Shaping an antibody against a DUF503 protein

The site on this DUF503 domain-containing protein from a Chloroflexota bacterium posed a mixed chemical problem: acidic and basic side chains lay among nonpolar patches on strands, helices and loops. An antibody Fv had to cover those patches while accommodating the charges between them. All structures and outcomes here were computed, and none was measured.

Target sequence: MVVGTCELIFQLPENHSLKGKRQVSRSIVQQIRNRFNVSVAEVAALDRWQILSIGVTCATNDSRHANEVMSKVVDFAEDHNGGAVLHQHHIEILST

Starting Fv: VH: QVQLVQSGAEMKKPGSSVKVSCKASGGTFNLFVVDWVRQAPGQGLEWMGGILRIFDKAKYAEKFQGRLTITADRATNTAYMELSSLRFEDTAIYYCAREDLPSFSSGPGFYWGQGTLVTVSS VL: DIVMTQSPLSLPVTPGEPASISCRSNQSLQYDPGRNYLNWYLQRPGQSPQVLIYFASNRYPGVPDRFSGSGSGTDFTLKISRVEAEDVGVYYCMQDLQNPLTFGPGTKVDIK

A model of the two together, with the target as the first chain:
Amino acid sequence: MVVGTCELIFQLPENHSLKGKRQVSRSIVQQIRNRFNVSVAEVAALDRWQILSIGVTCATNDSRHANEVMSKVVDFAEDHNGGAVLHQHHIEILST
Amino acid sequence: QVQLVQSGAEMKKPGSSVKVSCKASGGTFNLFVVDWVRQAPGQGLEWMGGILRIFDKAKYAEKFQGRLTITADRATNTAYMELSSLRFEDTAIYYCAREDLPSFSSGPGFYWGQGTLVTVSS
Amino acid sequence: DIVMTQSPLSLPVTPGEPASISCRSNQSLQYDPGRNYLNWYLQRPGQSPQVLIYFASNRYPGVPDRFSGSGSGTDFTLKISRVEAEDVGVYYCMQDLQNPLTFGPGTKVDIK
Repeated sequence: MVVGTCELIFQLPENHSLKGKRQVSRSIVQQIRNRFNVSVAEVAALDRWQILSIGVTCATNDSRHANEVMSKVVDFAEDHNGGAVLHQHHIEILST
Repeated sequence: QVQLVQSGAEMKKPGSSVKVSCKASGGTFNLFVVDWVRQAPGQGLEWMGGILRIFDKAKYAEKFQGRLTITADRATNTAYMELSSLRFEDTAIYYCAREDLPSFSSGPGFYWGQGTLVTVSS
Repeated sequence: DIVMTQSPLSLPVTPGEPASISCRSNQSLQYDPGRNYLNWYLQRPGQSPQVLIYFASNRYPGVPDRFSGSGSGTDFTLKISRVEAEDVGVYYCMQDLQNPLTFGPGTKVDIK
């Protein structure tokens, strides 16, 4: 079994309310979930620093497929972020 | 395990400046915050400001804005605070505190330096 | 600013007895269901603060089972099921939701 992982680090605009930040997080998670066959969740939010971390995973038997899925998720997140800025991402492919 | 080691105690006169260092050992992950917190004798804890290493962005409590500067040096894994225009009420122990963000493989990390006593007297 | 209060401010204890410390904020510390940005710290005499509990109820690794945190929103509690001599010190709650970070005034736990 191969597990693909991706951590997406977003910077939120400084003038967002706490409610607005939660809506952005939920929107990003739901959009990725709707478009890709992956597990996705908010890993961290540091409101006082306008940082949002979203984790994405997939399980497959093909490392090339896992990498393709994660790369497409990154491309999608760059284009569909509700005004957040994708600052960094980290893809990791793990054999089990 | 991250360990934070701060520079030694300082004796300062009113109107001068002090610079305190906070060197991290262990851990090389750059996704963390370093906060500066002080404690006057016999009193509680007061946040002064902090720096987010991923963006190298500092933020300050309003009461220190204008006389506190927080910086970091990636080459030495050291954060600094510099407090200018010192007054008698700035006598305190100054702590650095580090918060490592959660990841897939771990929860948050919380680490404190040993503290640096700064005494302001004439 | 989020104002944090604690009660009691002084708590004399006998070893082996339970202890309970209350912390309140003037604004909700809840980001979403199940995530409250409230930490508990212990500062033993002559030492730096050390974290006991994060996110209101999670024990930090290495913290003994006798410490537990509970609560949500604006009301939080730290409990020590059986106080030991090494538990003497000042206990602080802190909100980690927004700048400026603010601490409670501290609860001094001491052997009577």

Binder residues carry H: for the heavy chain or L: for the light chain, and target residues have no prefix. Numbering runs sequentially along each chain.

At the start, target R48 was surrounded by H:D35, H:E99, L:D96, L:N99 and L:L101. CDR-H2 lay against W49, Q11 and H87, CDR-H3 reached across the strands, and CDR-L1 met L18, R22 and E42. Each design was built on, and compared with, the best design so far.

As a result of H:F55→L + H:K57→L in CDR-H2, predicted affinity was lost. H:L55 covered Q11 and H87 as the phenylalanine had. H:L57 rested on W49 but could not keep the lysine's salt bridge to E14, and L:Y31 lost its backbone hydrogen bond to R22. This design alone could not show which replacement was responsible.

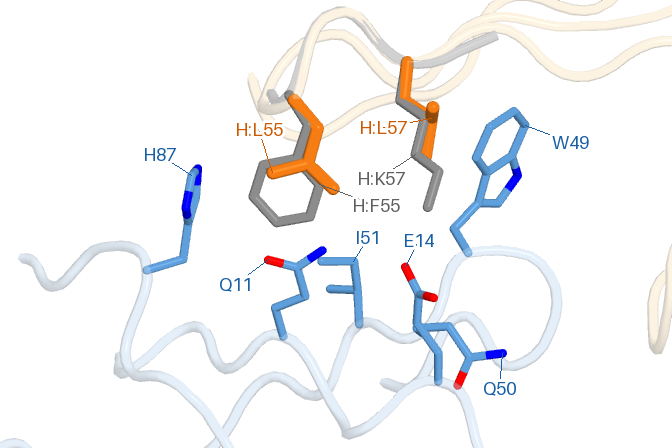
H:F55→L + H:K57→L near Q11, E14, W49 and H87, with old side chains gray, new ones orange and target residues blue. These views use one predicted model apiece and draw its polar contacts as dashes; the text counts only contacts that most of the models share.

H:D35→Y + L:R35→L was predicted to render the binder far less potent. H:D35 in CDR-H1 had formed a salt bridge with R48, and L:R35 in CDR-L1 another with E42. With both charges removed, no reliable binding arrangement emerged, so neither loss could be weighed separately.

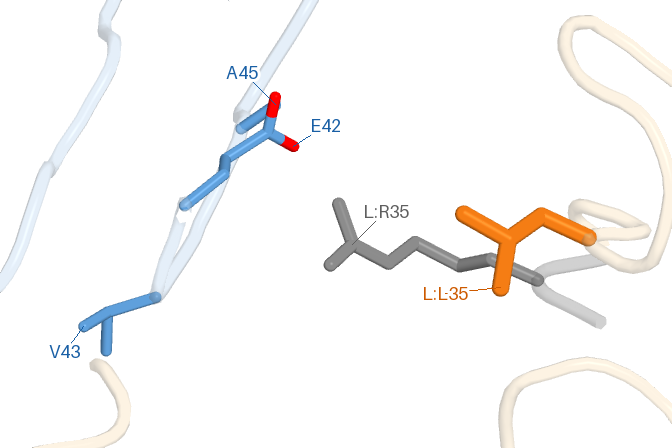
L:R35→L, overlaid on the earlier pose, near E42, V43 and A45.

For the binder carrying H:F55→L alone, the modelled association was favored, and this became the best design so far. Leucine touched Q11 and H87 just as the ring had, so the contacts did not explain the gain. The comparison did point to H:K57→L as the liability in the earlier pair.

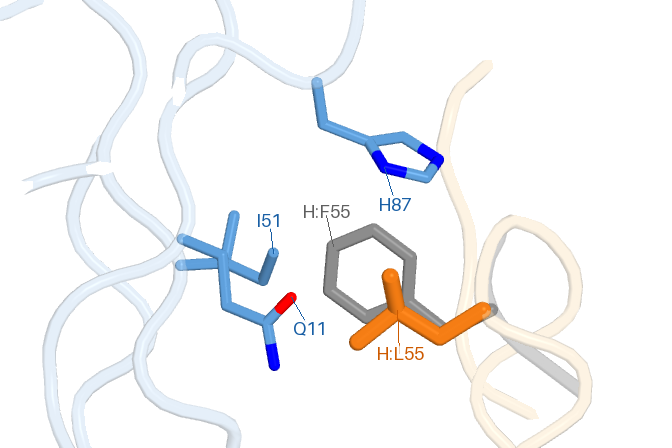
H:F55→L beside Q11, I51 and H87.

With H:S103→W + H:F104→H in CDR-H3, predicted affinity fell sharply. The serine had only grazed E7 and V43, whereas tryptophan lay against E7, I9 and H90. However, H:F104 had covered T5, C6, E7, G55, V56 and T57 and made a backbone hydrogen bond to E7, while histidine merely brushed T5 and E92. L:Y31 also let go of E42. The tryptophan's new contacts apparently could not offset these losses.

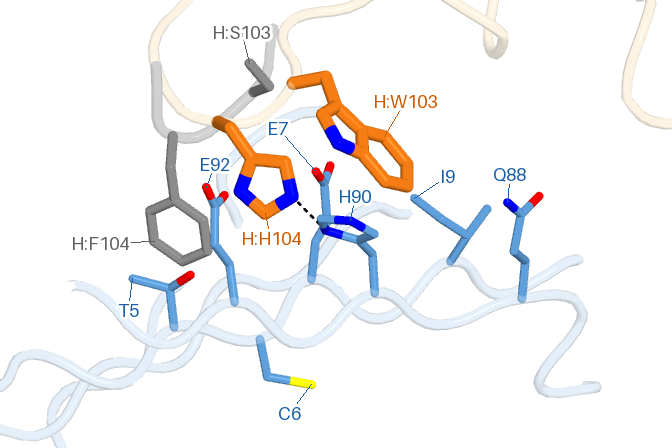
H:S103→W + H:F104→H near T5, C6, E7, I9, H90 and E92.

H:G50→V + H:L55→I in CDR-H2 left the binder much less potent in the prediction. H:G50 had sat at the edge of W49, and H:L55 against Q11 and H87. The variant could not be placed with confidence. Both new residues branch close to the backbone and may have crowded the loop, but neither was tested alone.

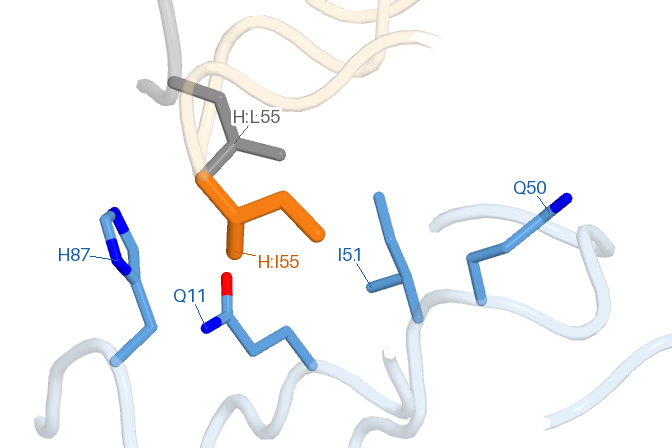
H:L55→I near Q11, Q50, I51 and H87.

With L:D96→N in CDR-L3, the computed association was disfavored. The aspartate's salt bridge with R48 gave way to a glancing contact from the neutral amide. L:Y31 also lost its hold on E42 and its backbone hydrogen bond to R22, so the cost may have come from a wider shift of the light chain.

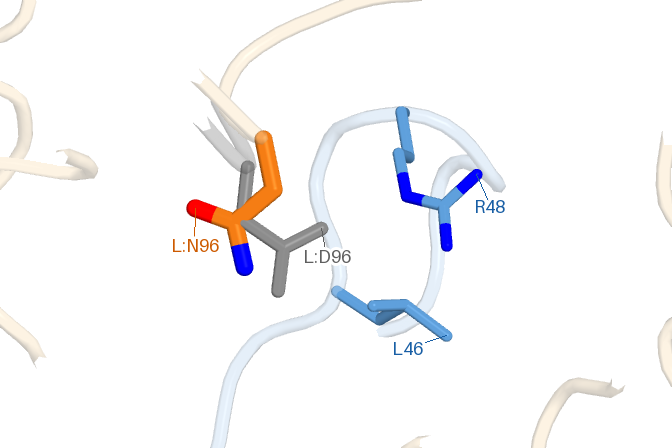
L:D96→N beside L46 and R48.

As a result of H:L31→Y + H:P102→Y, much of the predicted affinity was lost. The CDR-H1 leucine had rested on I9 and the CDR-H3 proline on A44, and no dependable pose was found with the tyrosines. These nonpolar spots may have lacked room for larger rings, or the loop may have needed proline's rigidity.

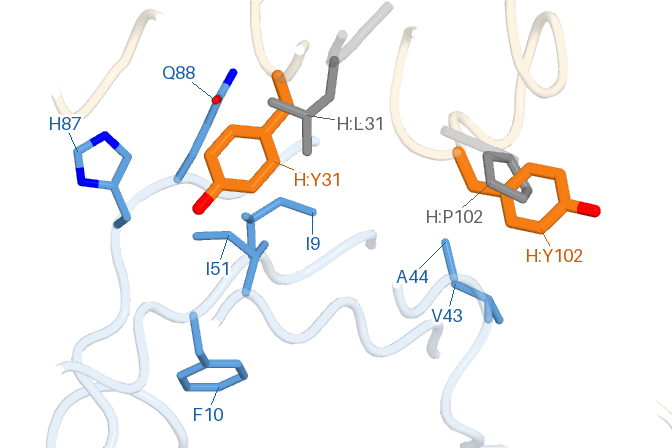
H:L31→Y + H:P102→Y near I9, V43, A44 and H87.

H:F104→L + L:L101→V was expected to render the binder more potent, and both replacements were carried forward. H:L104 kept T5, E7, G55, T57 and the backbone hydrogen bond to E7, trading C6 and V56 for V43. In CDR-L3, L:V101 still leaned on R48. An unfavorable approach of L:D32 to the like-charged E42 disappeared, and L:D96 stayed against R48 without its salt bridge, which was evidently dispensable here. Smaller nonpolar side chains may have let the interface settle better, though the credit belonged to the pair.

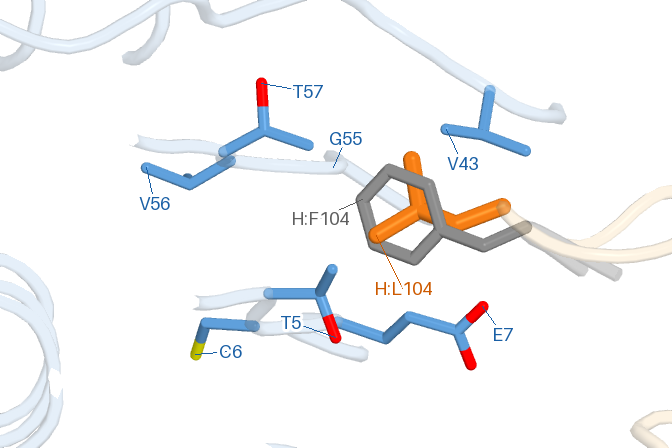
H:F104→L among T5, E7, V43, G55 and T57.

For the binder carrying H:K57→T + L:Y37→F, the predicted association was on par with the best design so far, and the pair was not kept. Threonine preserved the lysine's contact with W49 but not its salt bridge to E14. In CDR-L1, removing the tyrosine hydroxyl ended a hydrogen bond to the A45 backbone, and L:L97 also slipped off L18. Neither polar bond seemed essential, so lost charge alone was an incomplete explanation for the earlier cost of H:K57→L.

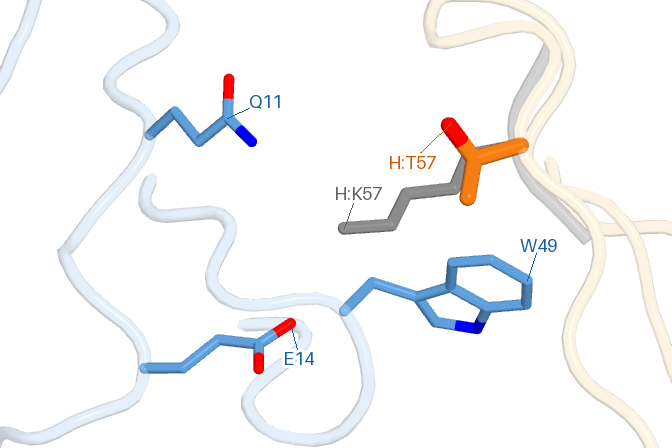
H:K57→T near Q11, E14 and W49.

H:D35→P caused a large loss of predicted affinity, and no trustworthy pose remained. This single replacement removed a salt bridge to R48 and showed that the position was sensitive. Proline also constrains the backbone and lacks an amide hydrogen, so distortion may have added to the loss of charge.

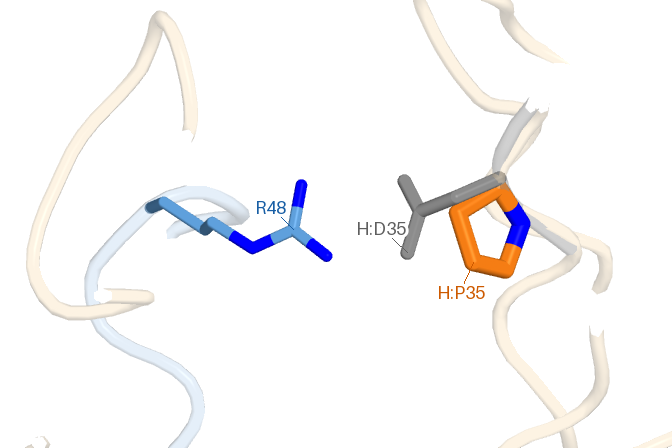
H:D35→P, overlaid on the earlier pose, beside R48.

L:Y31→K in CDR-L1 was computed to make the binder far less potent. The tyrosine had nestled among L18, R22, E42 and A45, with a hydrogen bond to E42 and a backbone one to R22. Lysine might in principle have paired with E42, but the variant found no convincing pose. A flexible cation near R22 was probably a poor substitute for a broad ring with a hydroxyl.

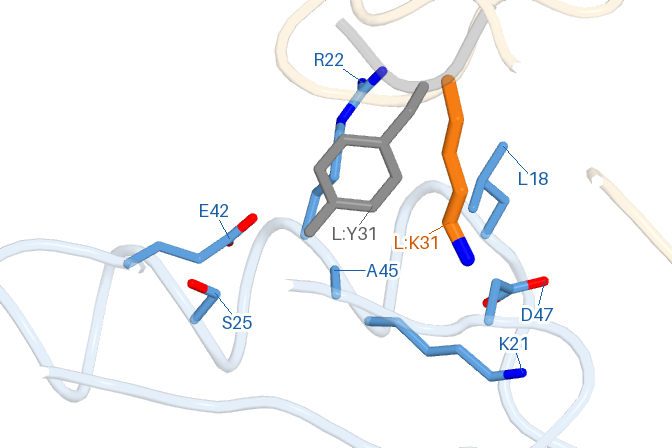
L:Y31→K, overlaid on the earlier pose, near L18, R22, E42 and A45.

With H:L104→H + L:D96→W, the modelled association was strongly disfavored. Histidine hydrogen-bonded to E7 but gave up the leucine's spread across the strands. Tryptophan exchanged the aspartate's packing against R48 for contact with L46 and a backbone hydrogen bond to R48. Salt bridges appeared from H:E99 to R48 and from L:D32 to R22, while L:Y31 lost its bond to R22. Both designs with H:H104 had now shed strand coverage, suggesting a need for nonpolar bulk, although each included a second replacement.

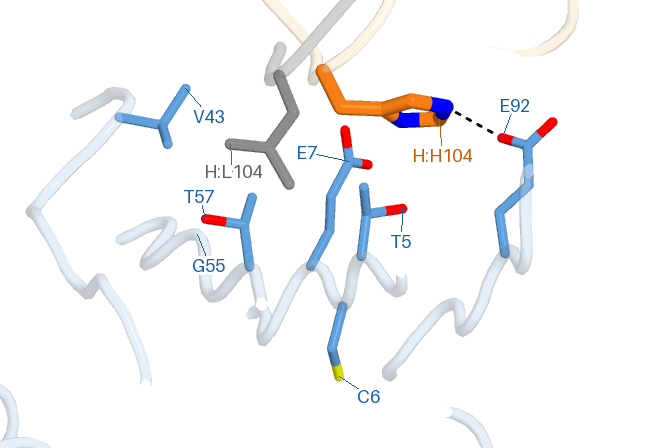
H:L104→H near T5, E7, V43, G55 and T57.

As a result of L:R35→Q + L:N99→S, predicted affinity dropped steeply. Glutamine made no lasting target contact where arginine had paired with E42. In CDR-L3, asparagine had lain against R48 and hydrogen-bonded to both its side chain and backbone, whereas the shorter serine hardly reached it. H:K59 also lost its bonds to E14 and Q50. New contacts from L:D32 to R22 and R26 apparently did not compensate.

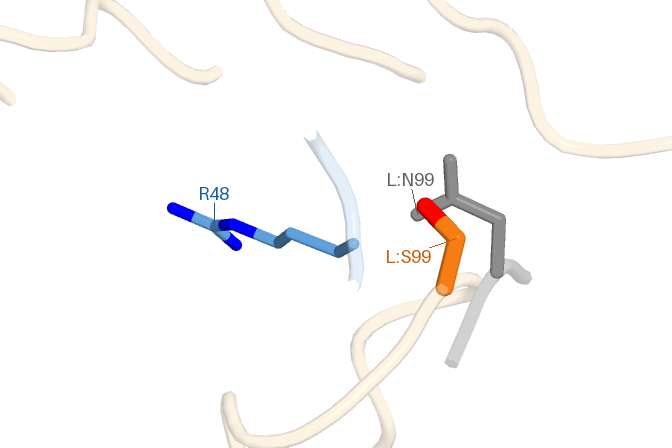
L:N99→S beside R48.

H:I54→T in CDR-H2 made the binder less potent in the prediction. Isoleucine had fitted against I9, H87 and Q88, while threonine offered only a hydrogen bond to H87. H:L55 also left Q11, and H:L101 left A44. Nonpolar coverage seemed to be worth more here than the added polar bond.

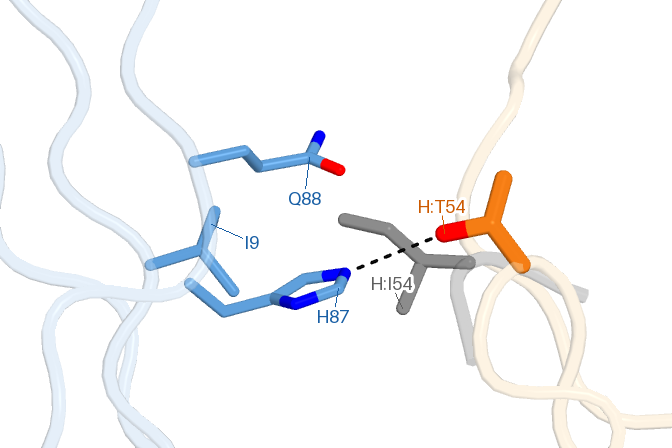
H:I54→T among I9, H87 and Q88.

For the binder carrying H:D35→N + H:I51→W, the predicted association was heavily disfavored. Asparagine lost the salt bridge to R48, and the CDR-H2 tryptophan made no persistent target contact where isoleucine had skimmed W49. H:E99 paired with R48 instead, but H:I54 left Q88, H:K59 left E14 and L:Y31 lost its bond to R22. Every design lacking H:D35 had fared much worse, consistent with a need for that carboxylate, though here the bulky tryptophan could also have been responsible.

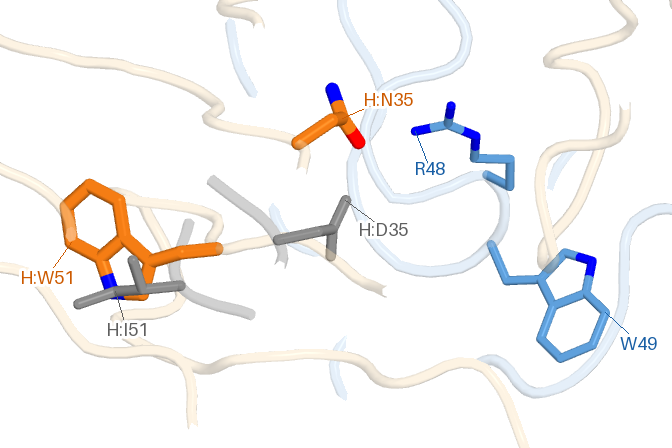
H:D35→N + H:I51→W near R48 and W49.

The best design overall carried H:F55→L + H:F104→L + L:L101→V. It was predicted to bind better than the starting Fv, with a confidently modelled interface.

Final Fv: VH: QVQLVQSGAEMKKPGSSVKVSCKASGGTFNLFVVDWVRQAPGQGLEWMGGILRILDKAKYAEKFQGRLTITADRATNTAYMELSSLRFEDTAIYYCAREDLPSLSSGPGFYWGQGTLVTVSS VL: DIVMTQSPLSLPVTPGEPASISCRSNQSLQYDPGRNYLNWYLQRPGQSPQVLIYFASNRYPGVPDRFSGSGSGTDFTLKISRVEAEDVGVYYCMQDLQNPVTFGPGTKVDIK

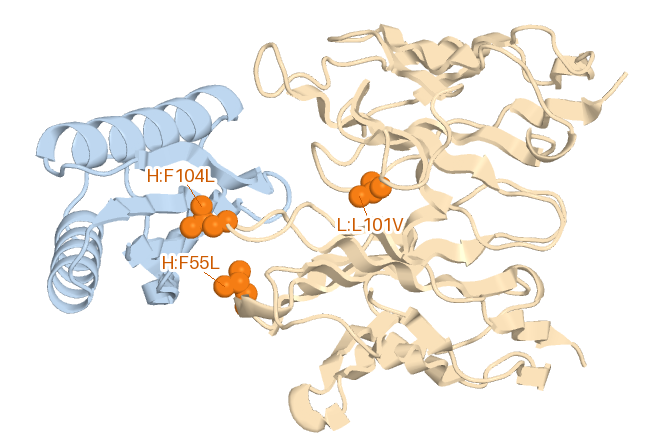
The final complex, with the target pale blue, the binder pale orange and side chains that differ from the start as orange spheres.

The predictions favored a binder that held R48 with an aspartate at H:35, supported by L:D96 and L:N99, and that met E42 with L:R35 and a tyrosine at L:31 reaching toward L18 and R22. They favored moderately sized nonpolar side chains elsewhere: isoleucine at H:54 against I9, H87 and Q88, leucine at H:55 against Q11 and H87, and leucine at H:104 across the strands, together with valine at L:101 beside R48. The charge at H:57 and the hydroxyl at L:37 appeared more negotiable, although leucine at H:57 was disfavored. The changes to avoid were removing the H:35 carboxylate, replacing the L:31 ring with lysine, and trading nonpolar coverage at H:54 or H:104 for polar groups. Large new aromatic side chains also fared poorly, though they were only ever tried alongside another replacement.